Designing an antibody Fv against a Bacteroidota sorting domain

Our target was a Bacteroidota protein containing a secretion system C-terminal sorting domain, and the sequence used may represent just one domain of it.

Target sequence: MKKNYLLIIVLLTSTLSFGQLSNSEPRNGYNQIDGFAVYPNPITNGSFRISFTQGTTKELKVYDMLGKLVLAKNVRRNVLIKVDKLNPGIYILRVEEDGKKATRKLVIE

The site spanned strands and loops of the target. The strands supplied Lys61, Tyr63, Asp64, Ile90, Ile92, Arg94, Thr103 and Lys105, while the loops supplied Arg27 and the stretch of Met65, Leu66, Gly67 and Lys68. All structures and binding outcomes here were computed, and none was measured in an experiment.

The binder was an antibody Fv, with heavy-chain (HC) and light-chain (LC) residues numbered sequentially along each chain.

Starting design: VH: EVQLVESGGGLVQPGGSLRLSCEASEIIGDLPLMNWVRQAPGKGLEWVSIIGAFGKINYADSVKGRFTISRDNSKNTMYLQMNSLRAEDTAVYYCARMGFGTYFDFWGQGTLVTVSS VL: QSVLTQPPSVSAAPGQKVTISCSGSSSNIGSNGVSWYQQLPGTAPKLLIYDNNKRPSGIPDRFSGSKSGTSATLGITGLQTGDEADYYCGTYGGSNSPLVFGGGTKLTVL

Co-folded model of the target and the binder:
């Protein structure tokens, strides 16, 4: 009886160990806003689209890698954002709605 | 609450080297924009260096080529390697986290670097 | 000397109001958010105000900030002896510097 119990414990512990790999990913990628999506990324022609499940007003801000604000806009729905005046490079997109936050790496080519 | 603790300060001769460390108490949920800011005795605050989003690094002109900022994310620790030290580098060195929009929301207690013969 | 100009000192009695000015240019204060820092004697700086007029958690509302054109102002009401400190403004420093500080203002509470 003890041998069968020990075999079951070993099998259960081996299956549980696969669940540990996903919780240390980029600090800048978490999302609290339903349906938040950004495309295309990389941005190849000076604009990207941002979409949400809810049509409520959100603050959209884009920062450079040193934290300087380079674009700010209030948005409600799926919307096209022009960035043709920004230099090519890596930026941080932040969206905020009633204390909820979303962050995404933005690549402008 | 983020706590930042600096170490590695001390007395060194001109031309010498020191390595400062800044240990953070926890992983920050936003992008870590980590900085060194210094204050010479009786003087104001001077920005020294940043390691910003996705590892973007920059330096004040006064330290370029002599100071190197780096980070070990496995230890939640930022470093400042200071080479070719001069008397004018004498200061308390603060580790500071920067929020987006360029302001310092958390500061360490500072570590004193004295460059003197 | 400093890109951002502050008066070197101000003073007022306990319970009074004081303002501290920070003057810059269109390329720094005029186009960017301003932050303010308190440095009590022998201690590290602490953030008081960010984005011109916002207070982080734990900062009492007797500390306030404003910006007009290329100048920013820190206001402190109900002065306490524990408010005696150096105060620094800061804003965007240019393409290679995320932040530049003012020269600092020593507040004396008499």
């Amino acid at each position: 009886m003890k041998k069968n119990y020990l075999l079951i414990i070993v099998l259960l512990t081996s299956t549980l160990s696969f669940g540990q790999l996903s919780n240390s990913e980029p600090r800048n990628g978490y999302n609290q806003i339903d349906g938040f999506a950004v495309y295309p990324n990389p941005i190849t022609n000076g604009s990207f689209r941002i979409s949400f499940t809810q049509g409520t007003t959100k603050e959209l801000k884009v920062y450079d890698m040193l934290g300087k604000l380079v674009l700010a806009k209030n948005v409600r729905r799926n919307v096209l954002i022009k960035v043709d005046k920004l230099n090519p490079g890596i930026y941080i997109l932040r969206v905020e709605e009633d204390g909820k936050k979303a962050t995404r790496k933005l690549v402008i080519e | 609450e983020v706590q930042l603790v600096e170490s590695g300060g001390g007395l060194v001769q001109p031309g010498g080297s020191l390595r400062l460390s800044c240990e953070a108490s926890e992983i920050i949920g936003d992008l870590p924009l980590m900085n060194w800011v210094r204050q010479a005795p009786g003087k104001g605050l001077e920005w020294v260096s940043i390691i910003g989003a996705f590892g973007k690094i920059n330096y004040a002109d006064s330290v370029k080529g002599r100071f190197t900022i780096s980070r070990d994310n496995s230890k939640n620790t930022m470093y400042l390697q200071m080479n070719s030290l001069r008397a004018e580098d004498t200061a308390v060195y603060y580790c500071a986290r920067m929020g987006f929009g360029t302001y310092f929301d958390f500061w360490g207690q500072g570590t004193l670097v004295t460059v003197s013969s | 000397q400093s890109v951002l100009t502050q008066p070197p000192s101000v003073s007022a009695a306990p319970g009074q109001k004081v303002t501290i000015s920070c003057s810059g240019s269109s390329s720094n204060i005029g186009s960017n958010g301003v932050s303010w820092y308190q440095q009590l004697p022998g201690t590290a700086p602490k953030l008081l105000i960010y984005d011109n007029n916002k207070r982080p958690s734990g900062i009492p509302d007797r500390f306030s900030g404003s910006k007009s054109g290329t100048s920013a102002t820190l206001g402190i009401t109900g002065l306490q002896t524990g408010d005696e400190a150096d105060y620094y403004c800061g804003t965007y420093g240019g393409s290679n510097s995320p932040l530049v500080f003012g020269g600092g203002t020593k507040l004396t509470v008499l």

At the outset, CDR-H2 lay against target Met65, Leu66 and the two isoleucines. CDR-H3 met target Tyr63, Gly67, Ile92 and Arg94, and the light chain reached target Lys68. Each variant was made from the best design so far, which we call the parent, and compared with it.

1. With HC Asp30Asn, predicted binding was weaker. The aspartate, in CDR-H1, had grazed target Arg27 and Tyr30, whereas the asparagine stayed near only Arg27 in a shifted complex. The swap removed a negative charge beside a positive one, so it may have cost some electrostatic attraction. We kept the parent.

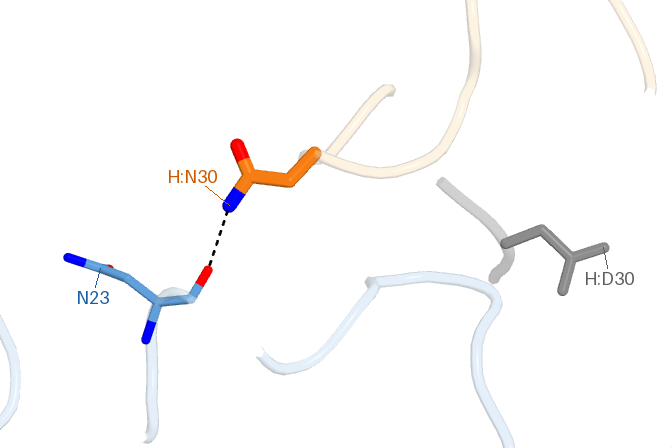
HC Asp30Asn near target Asn23, with the old binder overlaid on the new pose and the old side chain in gray, the new one in orange and target residues in blue. Dashes in these pictures mark polar contacts in a single prediction; the text follows the consensus of the predictions, so the two can differ.

2. HC Ala53Ile produced a large predicted loss and was dropped. This CDR-H2 alanine had nestled against target Met65 and Ile92, forming a backbone-to-backbone hydrogen bond with Met65. The variant could not be placed reliably on the target, so its contacts were unknown. A bulky, branched side chain may be hard to accommodate where the two backbones come so close.

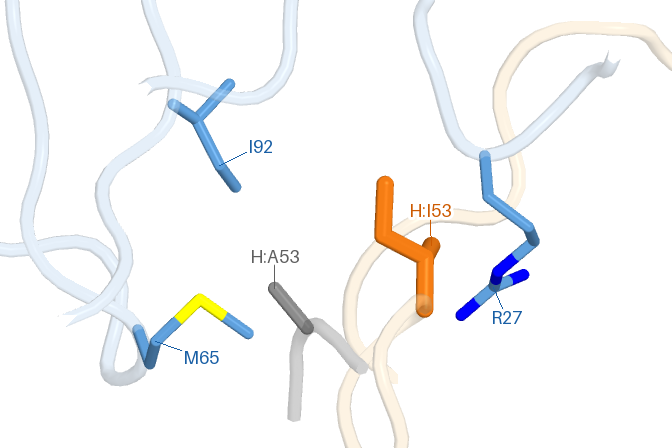
HC Ala53Ile with target Arg27, Met65 and Ile92.

3. The HC Gly29Met variant was predicted to bind much more weakly. The glycine, in CDR-H1, had only brushed target Tyr30, and the methionine version gave no trustworthy arrangement of the complex. So faint a contact did not explain the loss, although glycine permits backbone shapes that the loop may have needed. The parent stayed.

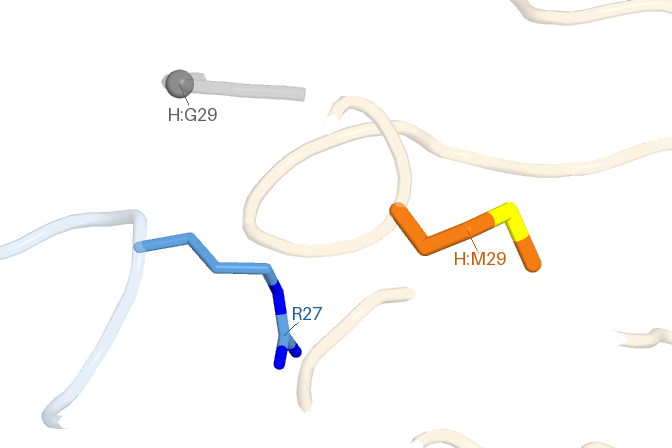
HC Gly29Met near target Arg27, with the variant overlaid on the earlier design's pose.

4. For HC Phe100Trp + LC Tyr92Asp, predicted binding was reduced. HC Phe100, in CDR-H3, had rested against target Tyr63, Ile92 and Arg94, and LC Tyr92, in CDR-L3, against target Lys68. The variant's placement was too uncertain to read new contacts. Tryptophan may have been too large, or aspartate a poor substitute for a ring lying along a lysine, but we could not separate the two. Neither swap was retained.

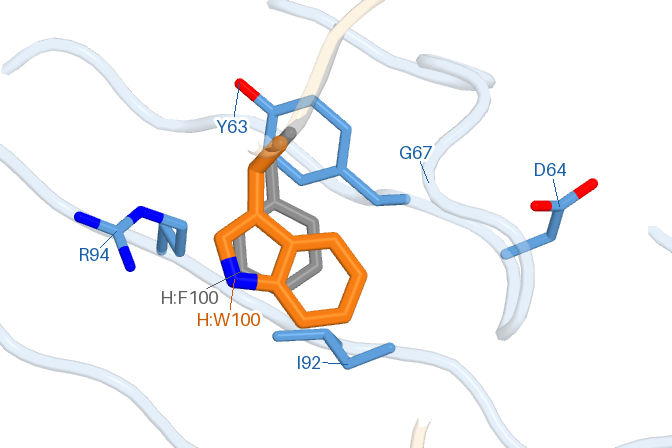
HC Phe100Trp with target Tyr63, Asp64, Gly67, Ile92 and Arg94, the variant overlaid on the earlier design's pose.

5. HC Lys56Phe gave a predicted loss. Like the lysine, the new CDR-H2 ring lay against target Met65 and Leu66, but the binder moved. HC Phe54 gained target Arg104, and LC Tyr92 gained contact with target Leu66 and a hydrogen bond to target Asp64. Meanwhile, HC Ala53 lost both its packing and its backbone bond with target Met65, and HC Phe54 left target Ile90. The rigid ring seemed to unseat CDR-H2 at a cost the new contacts did not repay, and the lysine stayed.

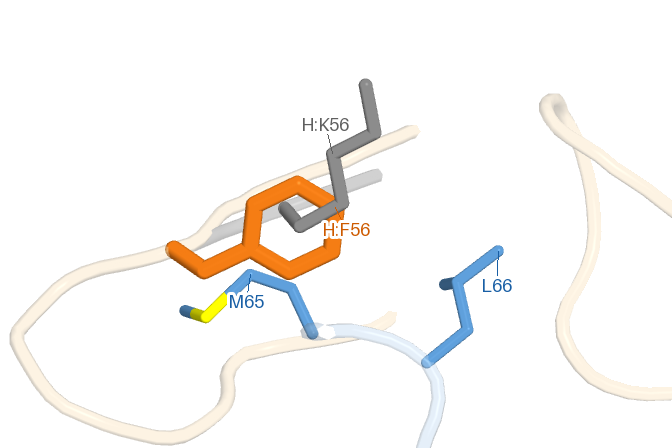
HC Lys56Phe with target Met65 and Leu66.

6. With HC Pro32Arg, predicted binding was stronger. Neither residue made a lasting contact with the target from this CDR-H1 position, so direct interactions offered no explanation. The binder did settle differently, and removing proline's backbone constraint may have let the loop adjust. This variant became the parent.

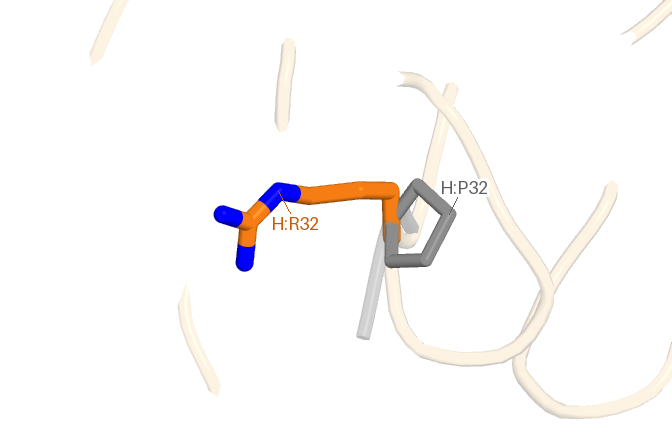
HC Pro32Arg, with the old binder overlaid on the new pose and no target residue close enough to be drawn.

7. HC Thr102Ser brought a predicted gain and was carried forward. The CDR-H3 threonine had sat against target Gly67, while the serine only skimmed target Gly67 and Lys68 in a repositioned complex. Lighter contact was no obvious reason for the gain. Perhaps threonine's branch, right next to the backbone, fitted awkwardly against this target loop.

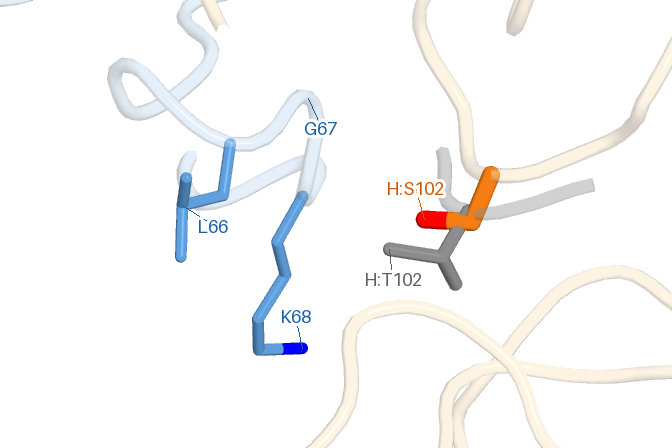
HC Thr102Ser with target Leu66, Gly67 and Lys68.

8. The HC Gly55Asp + HC Ser102Asn variant was predicted to bind more tightly. Position 55, in CDR-H2, had no persistent target contact before or after. At position 102, the serine's glancing touch gave way to an asparagine that lay against target Gly67 and hydrogen-bonded to the backbone of target Leu66 and Lys68. An amide can both donate and accept hydrogen bonds, which suits an exposed stretch of backbone. That made asparagine the likelier contributor, but the swaps came together and the binder also shifted. Both passed into the new parent.

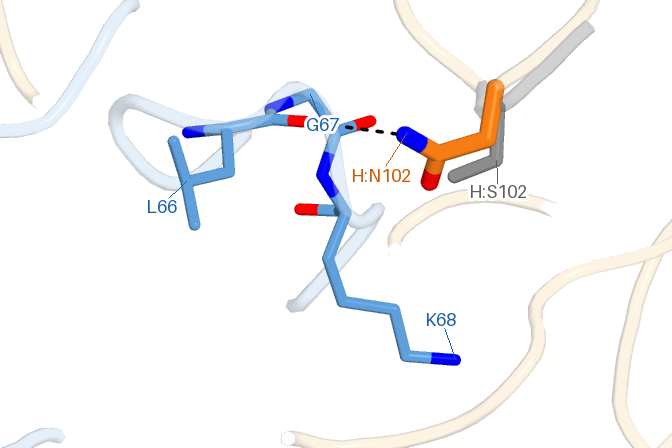
HC Ser102Asn with target Leu66, Gly67 and Lys68.

9. For HC Leu31Val + HC Ala53Ile, predicted binding was sharply reduced. The CDR-H1 leucine had lightly touched target Ile92 and Thr103, and the shorter valine made no consistent contact. HC Ile53 kept the alanine's backbone bond to target Met65 and its contacts with Met65 and Ile92. However, the binder shifted, and HC Phe54 lost target Ile92 as HC Leu33 picked up target Leu66. Together with variant 2, this suggested that isoleucine disturbed the surrounding fit, though the valine may have contributed. We discarded the pair.

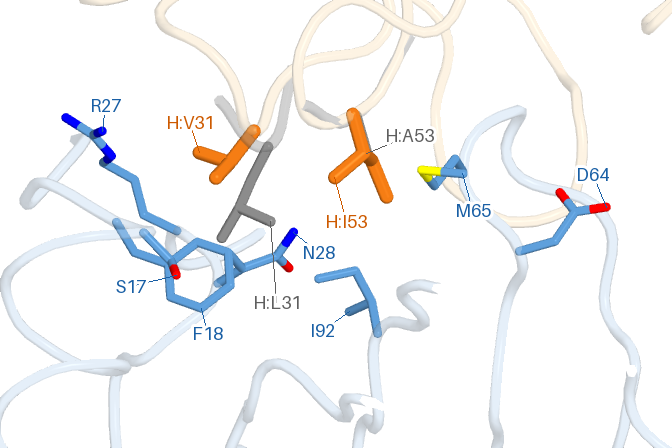
HC Leu31Val + HC Ala53Ile with target Ser17, Phe18, Arg27, Asn28, Asp64, Met65 and Ile92, the old binder overlaid on the new pose.

10. HC Phe100Val + LC Pro98Arg led to a large predicted loss, leaving the parent in place. The valine still reached target Tyr63 and Arg94 but gave up the ring's contacts with target Gly67 and Ile92. In CDR-L3, the arginine lost the proline's slight touch on target Leu66. As the complex rearranged, HC Gly101 lost its backbone bond to target Gly67, HC Asn102 its bond to target Leu66, and HC Phe54 its contact with target Ile92. HC Leu33 and Asn58 gained target Leu66, and LC Asp51 formed a salt bridge with target Lys61, but these did not compensate. The missing ring plausibly loosened CDR-H3, although either swap could have been responsible.

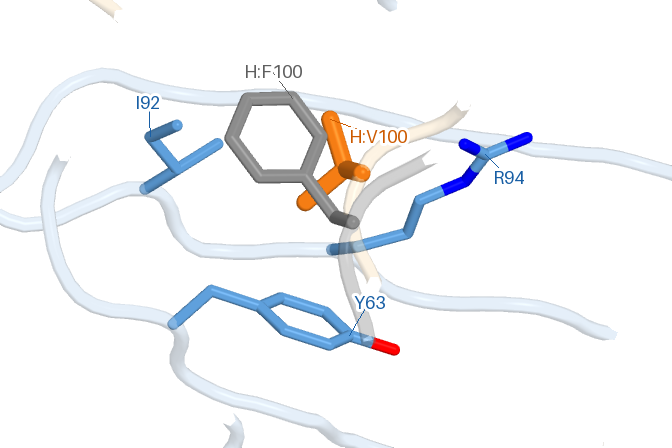
HC Phe100Val with target Tyr63, Ile92 and Arg94, the old binder overlaid on the new pose.

11. With HC Gly52Asp, predicted binding was far weaker. This CDR-H2 glycine had just grazed target Met65 and Leu66, and no dependable binding arrangement emerged for the aspartate. The swap probably forced both bulk and charge into a tight space beside two hydrophobic side chains. We kept the glycine.

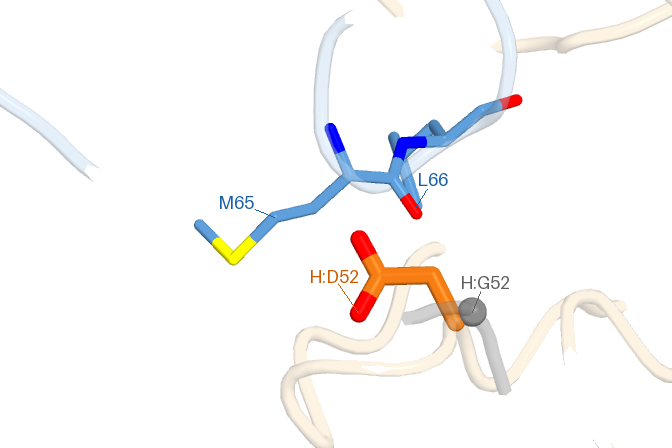
HC Gly52Asp with target Met65 and Leu66, the variant overlaid on the earlier design's pose.

12. HC Phe100Tyr left predicted binding essentially unchanged. Although the binder shifted, the tyrosine met the same target residues as the phenylalanine: Tyr63, Gly67, Ile92 and Arg94. The shared six-membered ring apparently did the work, and the added hydroxyl brought no evident benefit. The parent was retained.

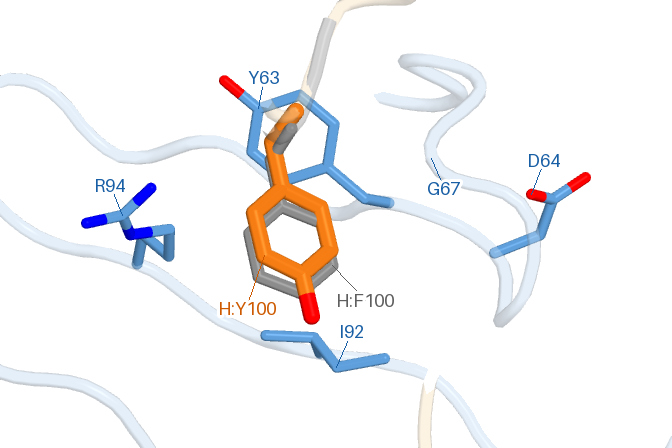
HC Phe100Tyr with target Tyr63, Asp64, Gly67, Ile92 and Arg94.

13. The HC Arg32Asn + HC Ala53Gly variant was predicted to bind more weakly. In the parent, HC Arg32 sat near target Arg27, a potentially repulsive pairing, whereas the asparagine had no regular partner. The glycine preserved the backbone bond to target Met65 but lost the alanine's packing with Met65 and Ile92. In the altered complex, HC Phe54 left target Ile92 and LC Asn32 lost its hydrogen bond to target Lys68, while LC Asp51 gained a salt bridge to target Lys61. Alanine's methyl group may have been filling useful space, but its effect was not isolated. Neither swap went forward.

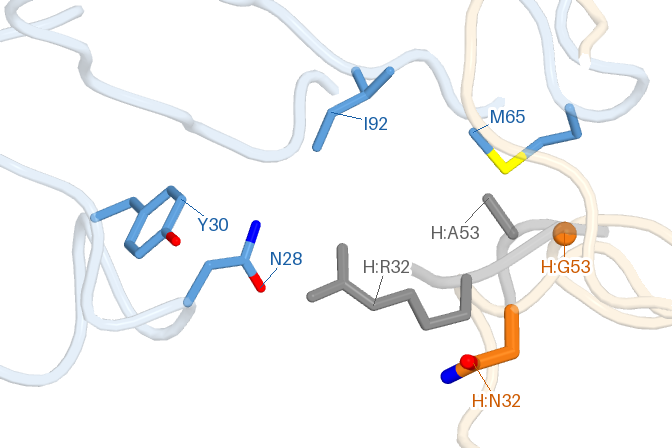
HC Arg32Asn + HC Ala53Gly with target Asn28, Tyr30, Met65 and Ile92.

14. HC Ala53Ser + HC Asn102Ser resulted in a predicted loss, and we set it aside. HC Ser53 kept the alanine's contacts with target Met65 and Ile92, backbone bond included, but brought a polar hydroxyl to a hydrophobic spot. HC Ser102 gave up the asparagine's bonds to the backbone of target Leu66 and Lys68, and merely brushed target Gly67 and Lys68. This agreed with our reading of variant 8, though again the asparagine was not tested alone.

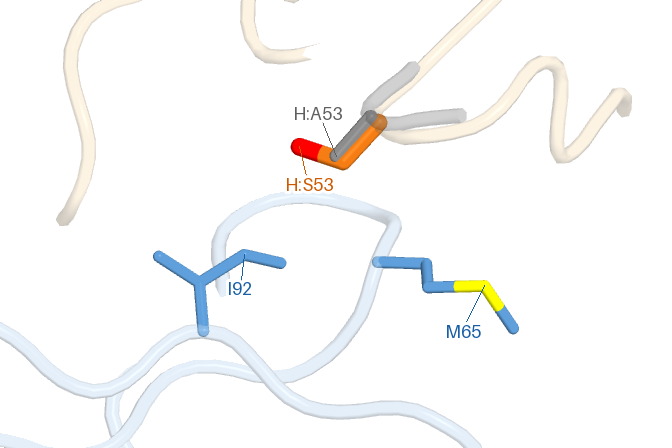
HC Ala53Ser with target Met65 and Ile92, the old binder overlaid on the new pose.

15. With HC Asn58His, predicted binding was about the same. The CDR-H2 asparagine had only marginal contact with target Leu66, and the histidine ring leaned on it more fully. Extra contact from this fairly polar ring evidently added little, so the parent remained.

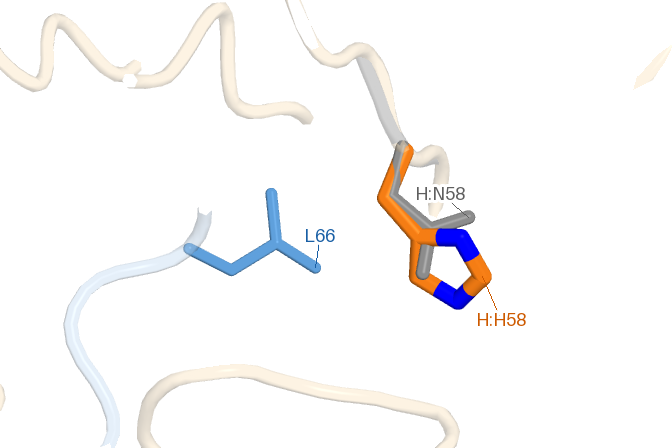
HC Asn58His with target Leu66, the old binder overlaid on the new pose.

The best design overall was variant 8, which differed from the start by HC Pro32Arg + HC Gly55Asp + HC Thr102Asn. Its predicted binding was much stronger than that of the starting design, and its interface was modelled with confidence.

Final design: VH: EVQLVESGGGLVQPGGSLRLSCEASEIIGDLRLMNWVRQAPGKGLEWVSIIGAFDKINYADSVKGRFTISRDNSKNTMYLQMNSLRAEDTAVYYCARMGFGNYFDFWGQGTLVTVSS VL: QSVLTQPPSVSAAPGQKVTISCSGSSSNIGSNGVSWYQQLPGTAPKLLIYDNNKRPSGIPDRFSGSKSGTSATLGITGLQTGDEADYYCGTYGGSNSPLVFGGGTKLTVL

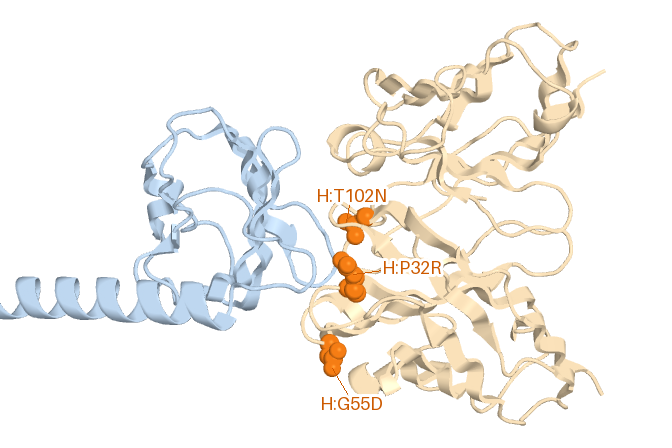
The whole final complex, with the target in pale blue, the binder in pale orange and the side chains that differ from the start as orange spheres.

What did this target want from a binder? The predictions favored a close fit of CDR-H2 to the hydrophobic patch of target Met65, Leu66, Ile90 and Ile92. That meant glycine at HC 52 and alanine at HC 53, whose backbone bonded to target Met65. Around them lay the hydrophobic HC Ile50 and Phe54 and the long, flexible HC Lys56.

In CDR-H3, they favored phenylalanine or tyrosine at HC 100, against target Tyr63, Ile92 and Arg94. HC Gly101 and the amide of HC Asn102 bonded to the backbone of the target's Leu66 to Lys68 stretch, while LC Asn32 and Tyr92 held target Lys68. In CDR-H1, the preferred residues were glycine at HC 29, aspartate at HC 30 and arginine over proline at HC 32, although contacts explained these choices poorly.

The predictions argued against isoleucine at HC 53, aspartate at HC 52, methionine at HC 29 and phenylalanine at HC 56. Glycine or serine at HC 53 and tryptophan or valine at HC 100 also fared worse, but were only tried alongside other swaps. Above all, they favored preserving the backbone hydrogen bonds and the snug hydrophobic fit over trading them for new contacts elsewhere.